Target, DUF1798 domain-containing protein: MDNQTLLEHTQNLRIWIEEAYKQYQKRKAEEEYPSYDFYTDIQPAVVTFDQKMEEWLTAAISFIEQAKPRYLHQEQLEAVKENGKEVVLQSYFGKQHAPRVKNLVESVVYTLNLLIEEIKKRS

Starting antibody Fv, with each chain numbered sequentially: VH: EVQLVQSGAEVKKPGASVKVSCKASGYDIDDYKMHWVRQAPGQGLEWIGYIWAGLGITTYRRKFQGRVTMTADTSTSTVYMELSSLRSEDTAVYYCARESSDSNGLAYWGQGTLVTVSS VL: DVQVTQSPSSLSASVGDRVTITCRSSQSLPFSPFFNFLSWYLHKPGKAPQLLIYEASKRASGVPDRFSGSGSGTDFTLTISSLQPEDFATYYCQQEFGSSYTFGQGTKVEIK

The two are predicted to dock like this:
């Protein structure tokens, strides 16, 4: 995956997280909101997210091994995978407190933004 | 009731900068993206970018990258768009617009701010 | 980059006419289930744009029943079933792709 493709993938993951958080907020604000079916809605979305996340994570780790940015480390990239998945799940059926979900989103977005900036420096 | 009120018209020379404000009321600006859209005379609508203040996110259309900066002041519920290195083709009406609570459609619009760039 | 093309660029019509405007994107769905939203706007000179349709087919609050949207993938349509005097305006579709929002070039609907 070249740097331009990694940049686009990273931006698309950030948008996915933004929209998942928007969906979570909408669900938390409404008493009558649609329920999602696990097998037709939730599981396919999570499988797709996991696949795209693994593709991204492999390429992002390879990028930082070569670029060696000062403030962006492998552990932060791995946390994007774990925290991003939780945000996506919360967008469908989450009961988690709003401050907790916001903290997950901020953590993921912060790391994705760091990577975006590092890629742009080398473009 | 959601309302977006923009700053007044500006006249600028080429090479200058302009900073347009958008004061929001009726909601918390941390919770929604605020977009900026412009229309030059005789042209269509053109998306510039958005800011999501609550998450610290800015996204700019590629052609504006490096010339546009969006900021927010939560204490005054105001979003700003600054466009630098102005050219005559930047003459346009600039709008702020907020997304719907239900979708990415831009449901709420400011009244527009005319920015004129002339020598 | 993504391009969004409206057809026609302009049309002339009379009050009561059925009007159809099409919007085609050069690129299909992103990899996220939340992307690829299409909206329609009405815009008159000296006024802010007005959201008519979101998510391809859903009417925004306060929009009359004569406005309807349809389509999926890359091809979308706005229909005005019986044109009213206030409907003479320029119409824009708008598609979200990844981190970008893209407006079509506009369709001007003029009185015949």
């Amino acid at each position: 995956m070249d740097n331009q493709t990694l940049l686009e993938h990273t931006q698309n993951l950030r948008i996915w997280i933004e929209e998942a958080y928007k969906q979570y907020q909408k669900r938390k604000a409404e008493e009558e909101y649609p329920s999602y079916d696990f097998y037709t809605d939730i599981q396919p979305a999570v499988v797709t997210f996991d696949q795209k996340m693994e593709e991204w994570l492999t390429a992002a780790i390879s990028f930082i091994e070569q670029a060696k940015p000062r403030y962006l480390h492998q552990e932060q990239l791995e946390a994007v995978k774990e925290n991003g998945k939780e945000v996506v799940l919360q967008s469908y059926f989450g009961k988690q407190h709003a401050p907790r979900v916001k903290n997950l989103v901020e953590s993921v977005v912060y790391t994705l933004n760091l990577l975006i900036e590092e890629i742009k420096k080398r473009s | 009731e959601v309302q977006l009120v923009q700053s007044g018209a500006e006249v600028k020379k080429p090479g200058a900068s302009v900073k347009v404000s958008c004061k929001a009321s009726g909601y918390d600006i941390d919770d929604y993206k605020m977009h900026w859209v412009r229309q030059a005379p005789g042209q269509g609508l053109e998306w510039i970018g958005y800011i999501w203040a609550g998450l610290g996110i800015t996204t700019y259309r590629r052609k504006f990258q490096g010339r546009v900066t969006m900021t927010a002041d939560t204490s005054t519920s105001t979003v700003y768009m600054e466009l630098s290195s102005l050219r005559s083709e930047d003459t346009a009406v600039y709008y702020c617009a907020r997304e719907s609570s239900d979708s990415n459609g831009l449901a709420y619009w400011g009244q527009g701010t005319l920015v004129t760039v002339s020598s | 980059d993504v391009q969004v093309t409206q057809s026609p660029s302009s049309l002339s019509a009379s009050v009561g006419d059925r009007v159809t405007i099409t919007c085609r994107s050069s690129q299909s769905l992103p990899f996220s289930p939340f992307f690829n939203f299409l909206s329609w706007y009405l815009h008159k000179p000296g006024k802010a744009p007005q959201l008519l349709i979101y998510e391809a087919s859903k009417r925004a609050s306060g929009v009359p029943d004569r406005f309807s949207g349809s389509g999926s993938g890359t091809d979308f349509t706005l229909t005005i079933s019986s044109l009213q005097p206030e409907d003479f305006a320029t119409y824009y579709c708008q598609q979200e792709f990844g981190s970008s929002y893209t407006f079509g070039q506009g369709t001007k609907v003029e009185i015949k």

All structures and outcomes here are computed predictions, and none has been tested by experiment.

## Round 1: heavy Y50N and T59K

Predicted binding verdict, heavy Y50N with heavy T59K: worsened relative to the starting design, which serves as the template. Both replacements lie in CDR-H2, where an aromatic ring becomes a small amide and a short hydroxyl side chain becomes a long, positive one. Neither design has a reliable placement on the target, so no contact explains the decline.

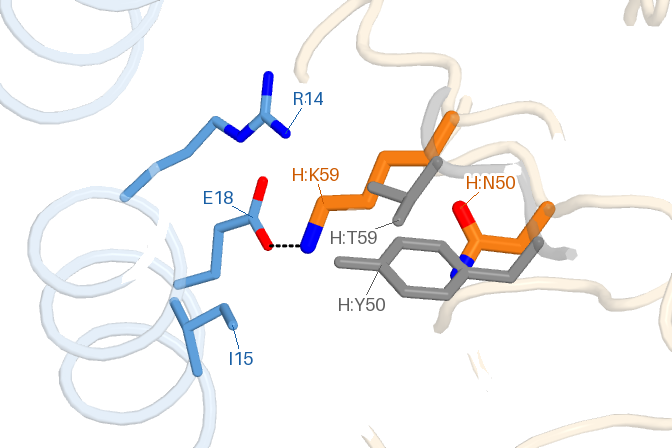
Heavy Y50N and T59K are shown with target Arg14, Ile15 and Glu18, with old side chains in gray, new ones in orange and target residues in blue. The close-ups each come from a single predicted structure, whose polar contacts are dashed; the description keeps to bonds found in a majority of the models.

## Round 2: heavy I57F and T59S

The heavy I57F and T59S changes seem to hurt predicted binding. CDR-H2 gains an aromatic ring at position 57 and loses a methyl group at 59. The docking is uncertain before and after, and the effects of the two replacements cannot be separated. Neither is kept.

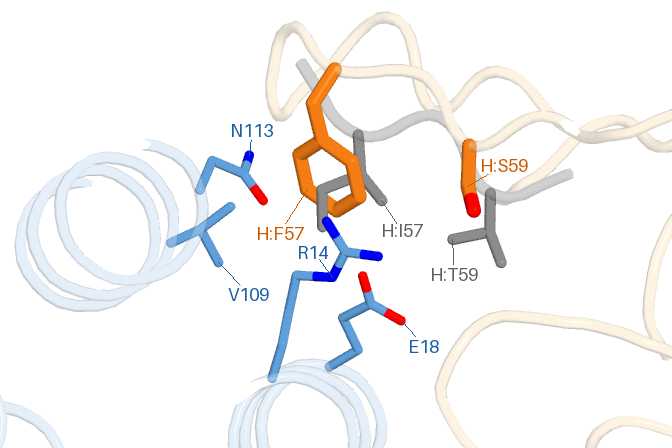
Heavy I57F and T59S are shown with target Arg14, Glu18, Val109 and Asn113.

## Round 3: heavy D31H and light F34Y

In the heavy D31H, light F34Y variant, modelled binding is weaker than in the template. Histidine removes a negative charge from CDR-H1, while tyrosine adds a hydroxyl to a CDR-L1 ring. With no dependable binding geometry, the cause stays open, and the template is unchanged.

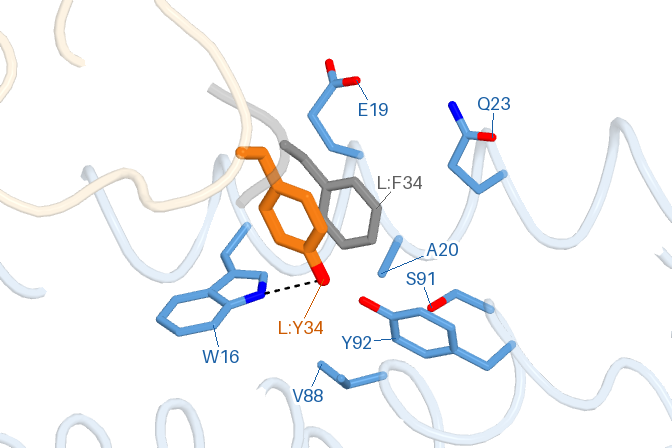
Light F34Y appears with target residues including Trp16, Glu19, Gln23 and Tyr92.

## Round 4: heavy D31H and light G98F

The computed verdict on heavy D31H with light G98F is that binding worsens. The CDR-H1 histidine now comes with a bulky ring in place of a CDR-L3 glycine. Losing glycine can restrict the shapes a loop adopts, but the complex is too uncertain to show whether that matters here. Both replacements are dropped.

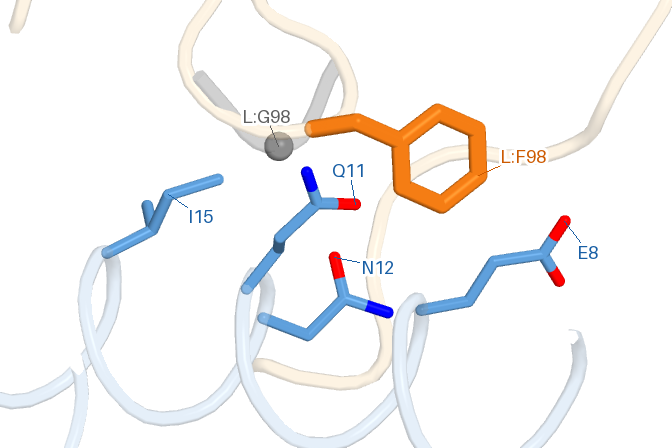
Light G98F is shown with target Glu8, Gln11, Asn12 and Ile15, with the old binder laid onto the new pose.

## Round 5: heavy N104E and light F34Y

Pairing heavy N104E with light F34Y appears to hurt modelled binding. CDR-H3 exchanges a neutral amide for a longer acid, and CDR-L1 again gains a hydroxyl. No trustworthy contacts emerge, and the template stands. Light F34Y has now been in two unfavorable pairs, although neither isolates its effect.

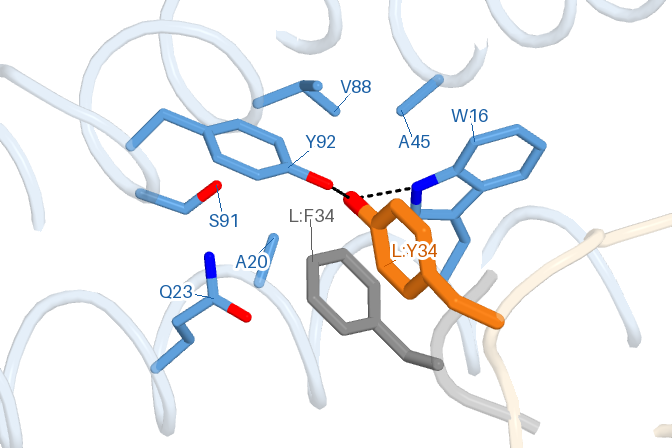
Light F34Y is drawn with target residues including Trp16, Ala20, Gln23 and Ala45.

## Round 6: heavy G54A and light G98I

With heavy G54A and light G98I, the hold on the target is predicted to be weaker than the template's. Both replacements put a side chain where there was none, in CDR-H2 and CDR-L3 respectively. Crowding or lost backbone freedom could be responsible, but the unsettled docking offers no evidence. Both glycines stay.

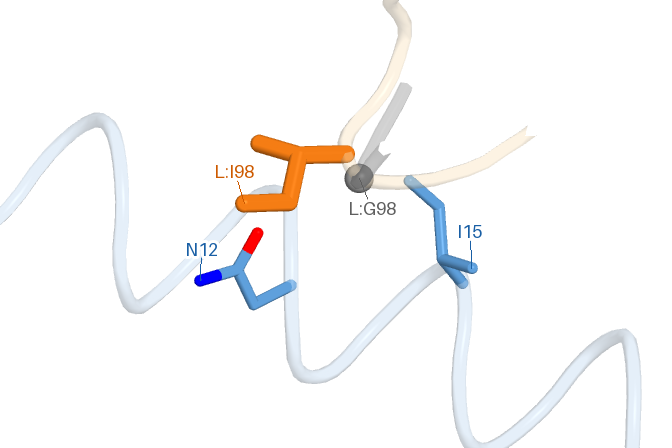
Light G98I is shown with target Asn12 and Ile15.

## Round 7: heavy L55R and light E96Y

Predicted binding verdict, heavy L55R with light E96Y: worsened. A hydrophobic CDR-H2 residue becomes positive and a CDR-L3 acid becomes aromatic. This shift toward positive charge leaves the antibody without a clear position on the target, so there are no contacts to compare. The pair is set aside.

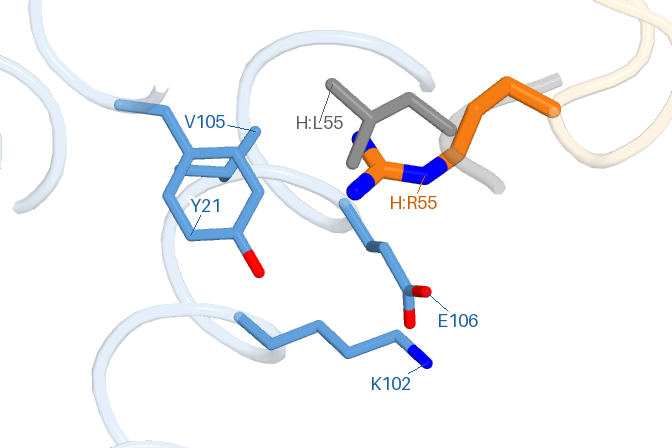
Heavy L55R appears with target Tyr21, Lys102, Val105 and Glu106.

## Round 8: heavy L55V and light S32R

The heavy L55V and light S32R changes seem to lower the expected affinity. Valine keeps the CDR-H2 position hydrophobic but shortens its reach, while arginine brings length and charge to CDR-L1. The binding mode remains unresolved, neither replacement can be singled out, and the template is retained.

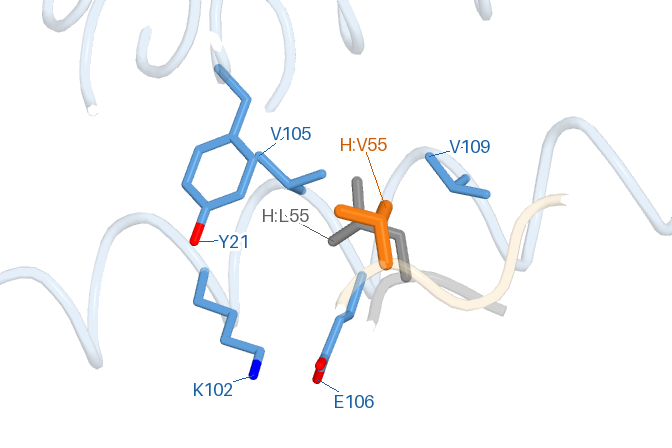
Heavy L55V is drawn with target Tyr21, Lys102, Val105, Glu106 and Val109.

## Round 9: heavy T59Y and light F35Y

In the heavy T59Y, light F35Y variant, computed binding is weaker than in the template. Tyrosine can both pack and hydrogen-bond, yet adding it to CDR-H2 and CDR-L1 yields no reliable interface. Heavy Thr59 stays, with lysine, serine and tyrosine each having fared worse alongside another replacement.

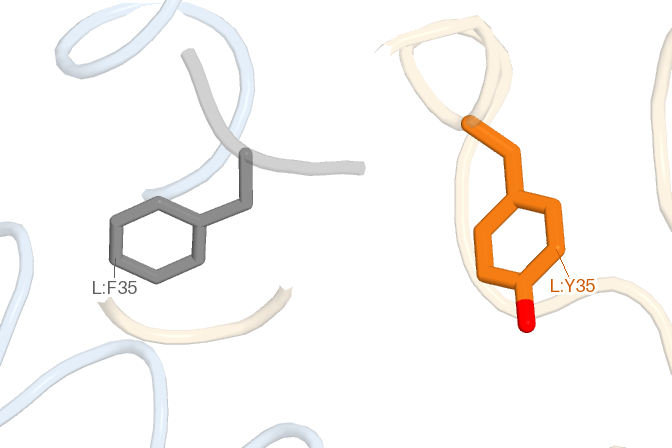
Light F35Y is shown with the old binder laid onto the new pose and no target residue near enough to draw.

## Round 10: heavy W52M and N104F

The modelled verdict on heavy W52M with heavy N104F is poorer binding. CDR-H2 trades a broad, rigid ring system for a flexible chain, and CDR-H3 trades a polar amide for a hydrophobic ring. Either could be costly, but the placement is too doubtful to tell. Neither is carried forward.

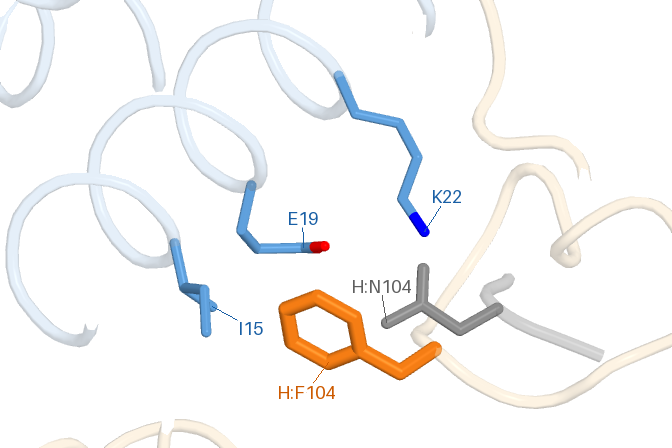
Heavy N104F appears with target Ile15, Glu19 and Lys22.

## Round 11: heavy E99Q

The heavy E99Q change seems to hurt predicted binding. This lone CDR-H3 replacement preserves size and shape while removing a negative charge. That suggests the charge is useful, although neither model is firm enough to identify a partner. The template keeps heavy Glu99.

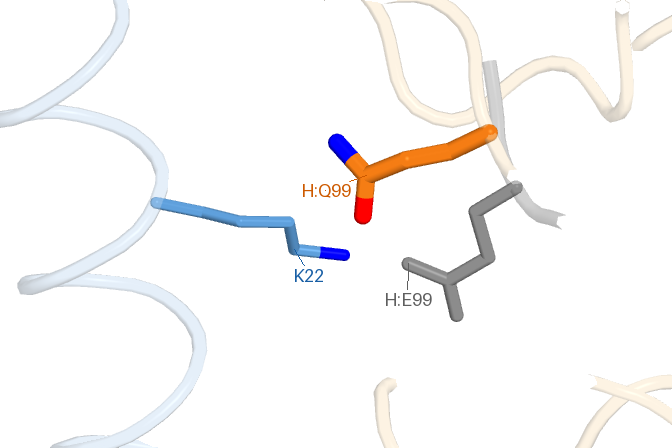
Heavy E99Q is shown with target Lys22.

## Round 12: heavy N104Q

In the heavy N104Q variant, binding is expected to be weaker than in the template. The CDR-H3 amide is preserved but sits one methylene farther from the backbone. There are no dependable contacts to consult, but a preference for asparagine's short reach would also fit the paired results with glutamate and phenylalanine. The starting design remains the template.

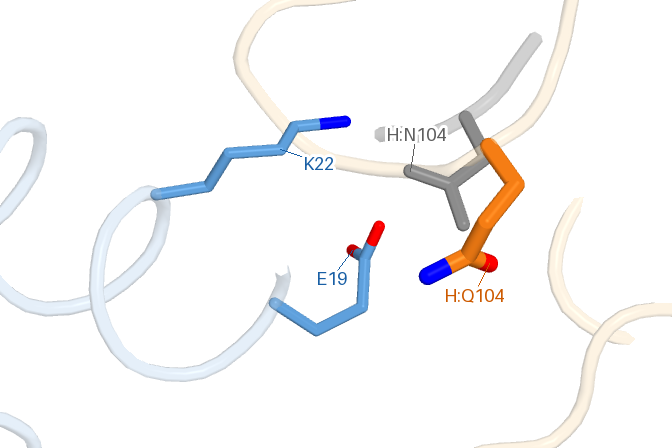
Heavy N104Q is drawn with target Glu19 and Lys22.

## Round 13: light S32N and F97Y

Predicted binding verdict, light S32N with light F97Y: greatly improved. Where the template has no settled placement, this variant docks against helical residues of the target. Light Asn32 in CDR-L1 rests against target Trp16, and light Tyr97 in CDR-L3 meets target Asn12.

Both side chains are a little larger than before and have polar tips, which may suit a surface that mixes aromatic and polar groups. Their separate contributions are unknown. The pair becomes part of the template.

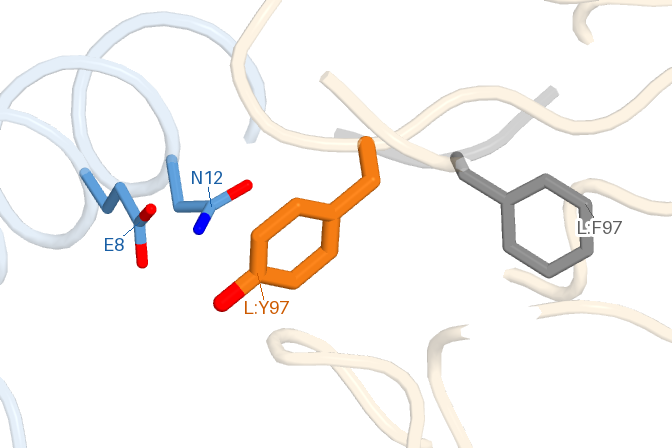
Light F97Y is shown with target Glu8 and Asn12.

## Round 14: heavy I57V

The heavy I57V change seems to help predicted binding a great deal. In the template, this CDR-H2 isoleucine lies against target Glu18 and Val109. Valine, still branched but one carbon smaller, keeps Glu18 and touches target Arg14 in place of Val109.

Contacts also shift elsewhere. Heavy framework Arg62 gains a salt bridge to target Glu8, heavy Asn104 a hydrogen bond to target Lys22, and light Phe35 a contact with target Gln23. Heavy Asp102 loses its salt bridge to target Lys26, while light Pro33 and Phe37 leave target Thr48 and Ile15, respectively. Such scattered changes suggest that the smaller side chain lets the whole antibody seat itself differently. Heavy Val57 joins the template.

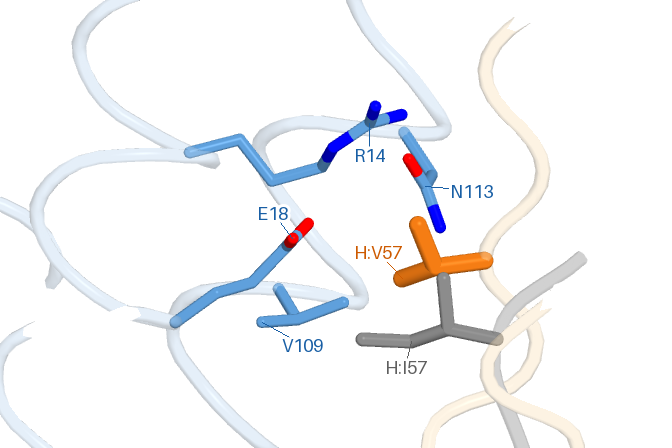
Heavy I57V appears with target Arg14, Glu18, Val109 and Asn113.

## Round 15: heavy K33R and light E96D

In the heavy K33R, light E96D variant, modelled binding is stronger than in the template. Heavy Lys33 in CDR-H1 forms salt bridges with target Glu18 and Glu19 and also leans on Glu18. Arginine keeps the bridges without that packing, and its broad charged group plausibly suits adjacent acids. Light Glu96 in CDR-L3 sits near the equally negative target Glu19, whereas the shorter aspartate makes no persistent target contact.

New packing links heavy Tyr50 to target Glu18, heavy Glu99 to target Lys22, and light Tyr97 to target Ile15. The bond from heavy Asn104 to target Lys22 disappears, as does the contact of light Phe35 with target Gln23.

Reduced repulsion may contribute, but neither replacement is isolated, and removing the same acid through light E96Y was not enough in round 7, with another partner and template. Both replacements are carried forward.

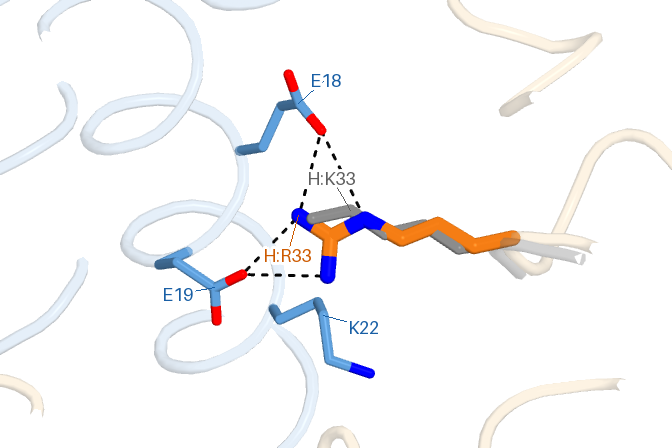
Heavy K33R is drawn with target Glu18, Glu19 and Lys22.

## Round 16: heavy N104Y and light F31N

Computed binding verdict, heavy N104Y with light F31N: sharply worsened. In CDR-H3, heavy Asn104 hydrogen-bonds to target Glu19, while tyrosine only rests against it. In CDR-L1, light Phe31 nestles among target His9, Asn12, Leu13, Trp16 and Lys52, while asparagine merely grazes target Thr48.

Light Phe34 gains target Gln23 but loses Pro44 and Ala45, and heavy Asp102 loses a backbone hydrogen bond with target Lys26. The missing aromatic anchor is a likely cause, though the heavy replacement may share the blame, since every variant lacking Asn104 has fared worse. The template is kept.

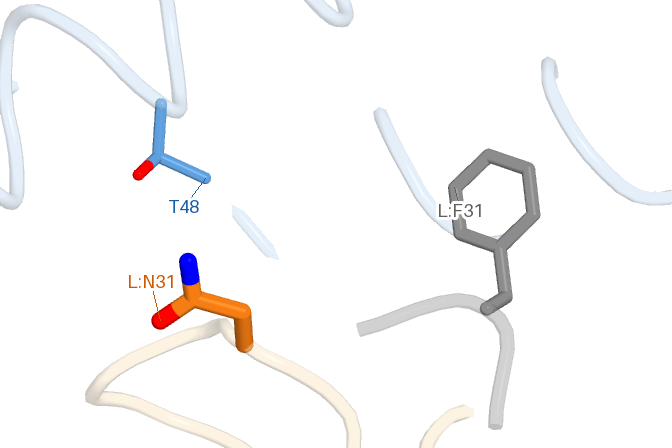
Light F31N is shown with target Thr48, with the old binder laid onto the new pose.

## The resulting design

The best design overall comes from round 15 and carries heavy K33R and I57V with light S32N, E96D and F97Y. It is predicted to bind far better than the start, with a confidently modelled interface.

Final sequences: VH: EVQLVQSGAEVKKPGASVKVSCKASGYDIDDYRMHWVRQAPGQGLEWIGYIWAGLGVTTYRRKFQGRVTMTADTSTSTVYMELSSLRSEDTAVYYCARESSDSNGLAYWGQGTLVTVSS VL: DVQVTQSPSSLSASVGDRVTITCRSSQSLPFNPFFNFLSWYLHKPGKAPQLLIYEASKRASGVPDRFSGSGSGTDFTLTISSLQPEDFATYYCQQDYGSSYTFGQGTKVEIK

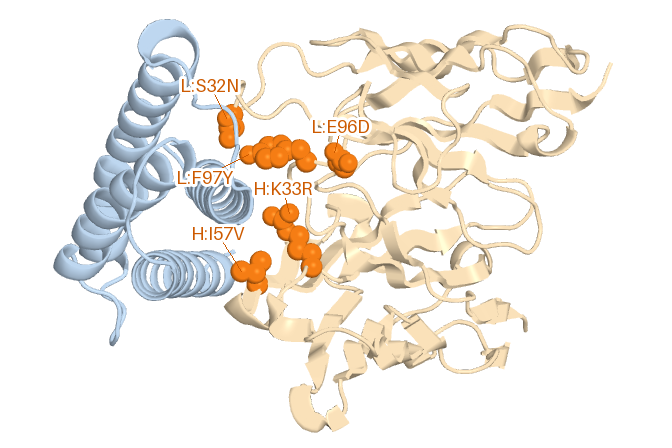
The whole final complex is shown with the target in pale blue, the binder in pale orange and side chains that differ from the start as orange spheres.

## What this target wants

The predictions favor complementary charges along the target's helical surface. Heavy Arg33 pairs with target Glu18 and Glu19, and heavy Arg62 with target Glu8. Acids meet the target's lysines, heavy Glu99 at Lys22 and light Glu55 at Lys26. Hydrogen bonds reinforce this pattern, from the short amide of heavy Asn104 to target Glu19, heavy Tyr50 to target Glu18, and heavy Thr59 to target Arg14.

They also favor aromatic packing. Light Phe31 and Phe34, together with the smaller Asn32, gather around target Trp16, while light Tyr97 ends up against target Ile15 and Glu19. Heavy Trp52 covers target Glu18, Tyr21 and Lys22. Aliphatic side chains complete the fit, with heavy Leu55 against target Tyr21 and Val105, and a compact valine at heavy 57, the only gain traced to a single replacement.

The predictions argue against neutralizing heavy Glu99 or lengthening heavy Asn104, each tested alone, though without a reliable docking. On the evidence of paired replacements, they also discourage removing the ring at light 31 and leaving a long acid at light 96 beside target Glu19.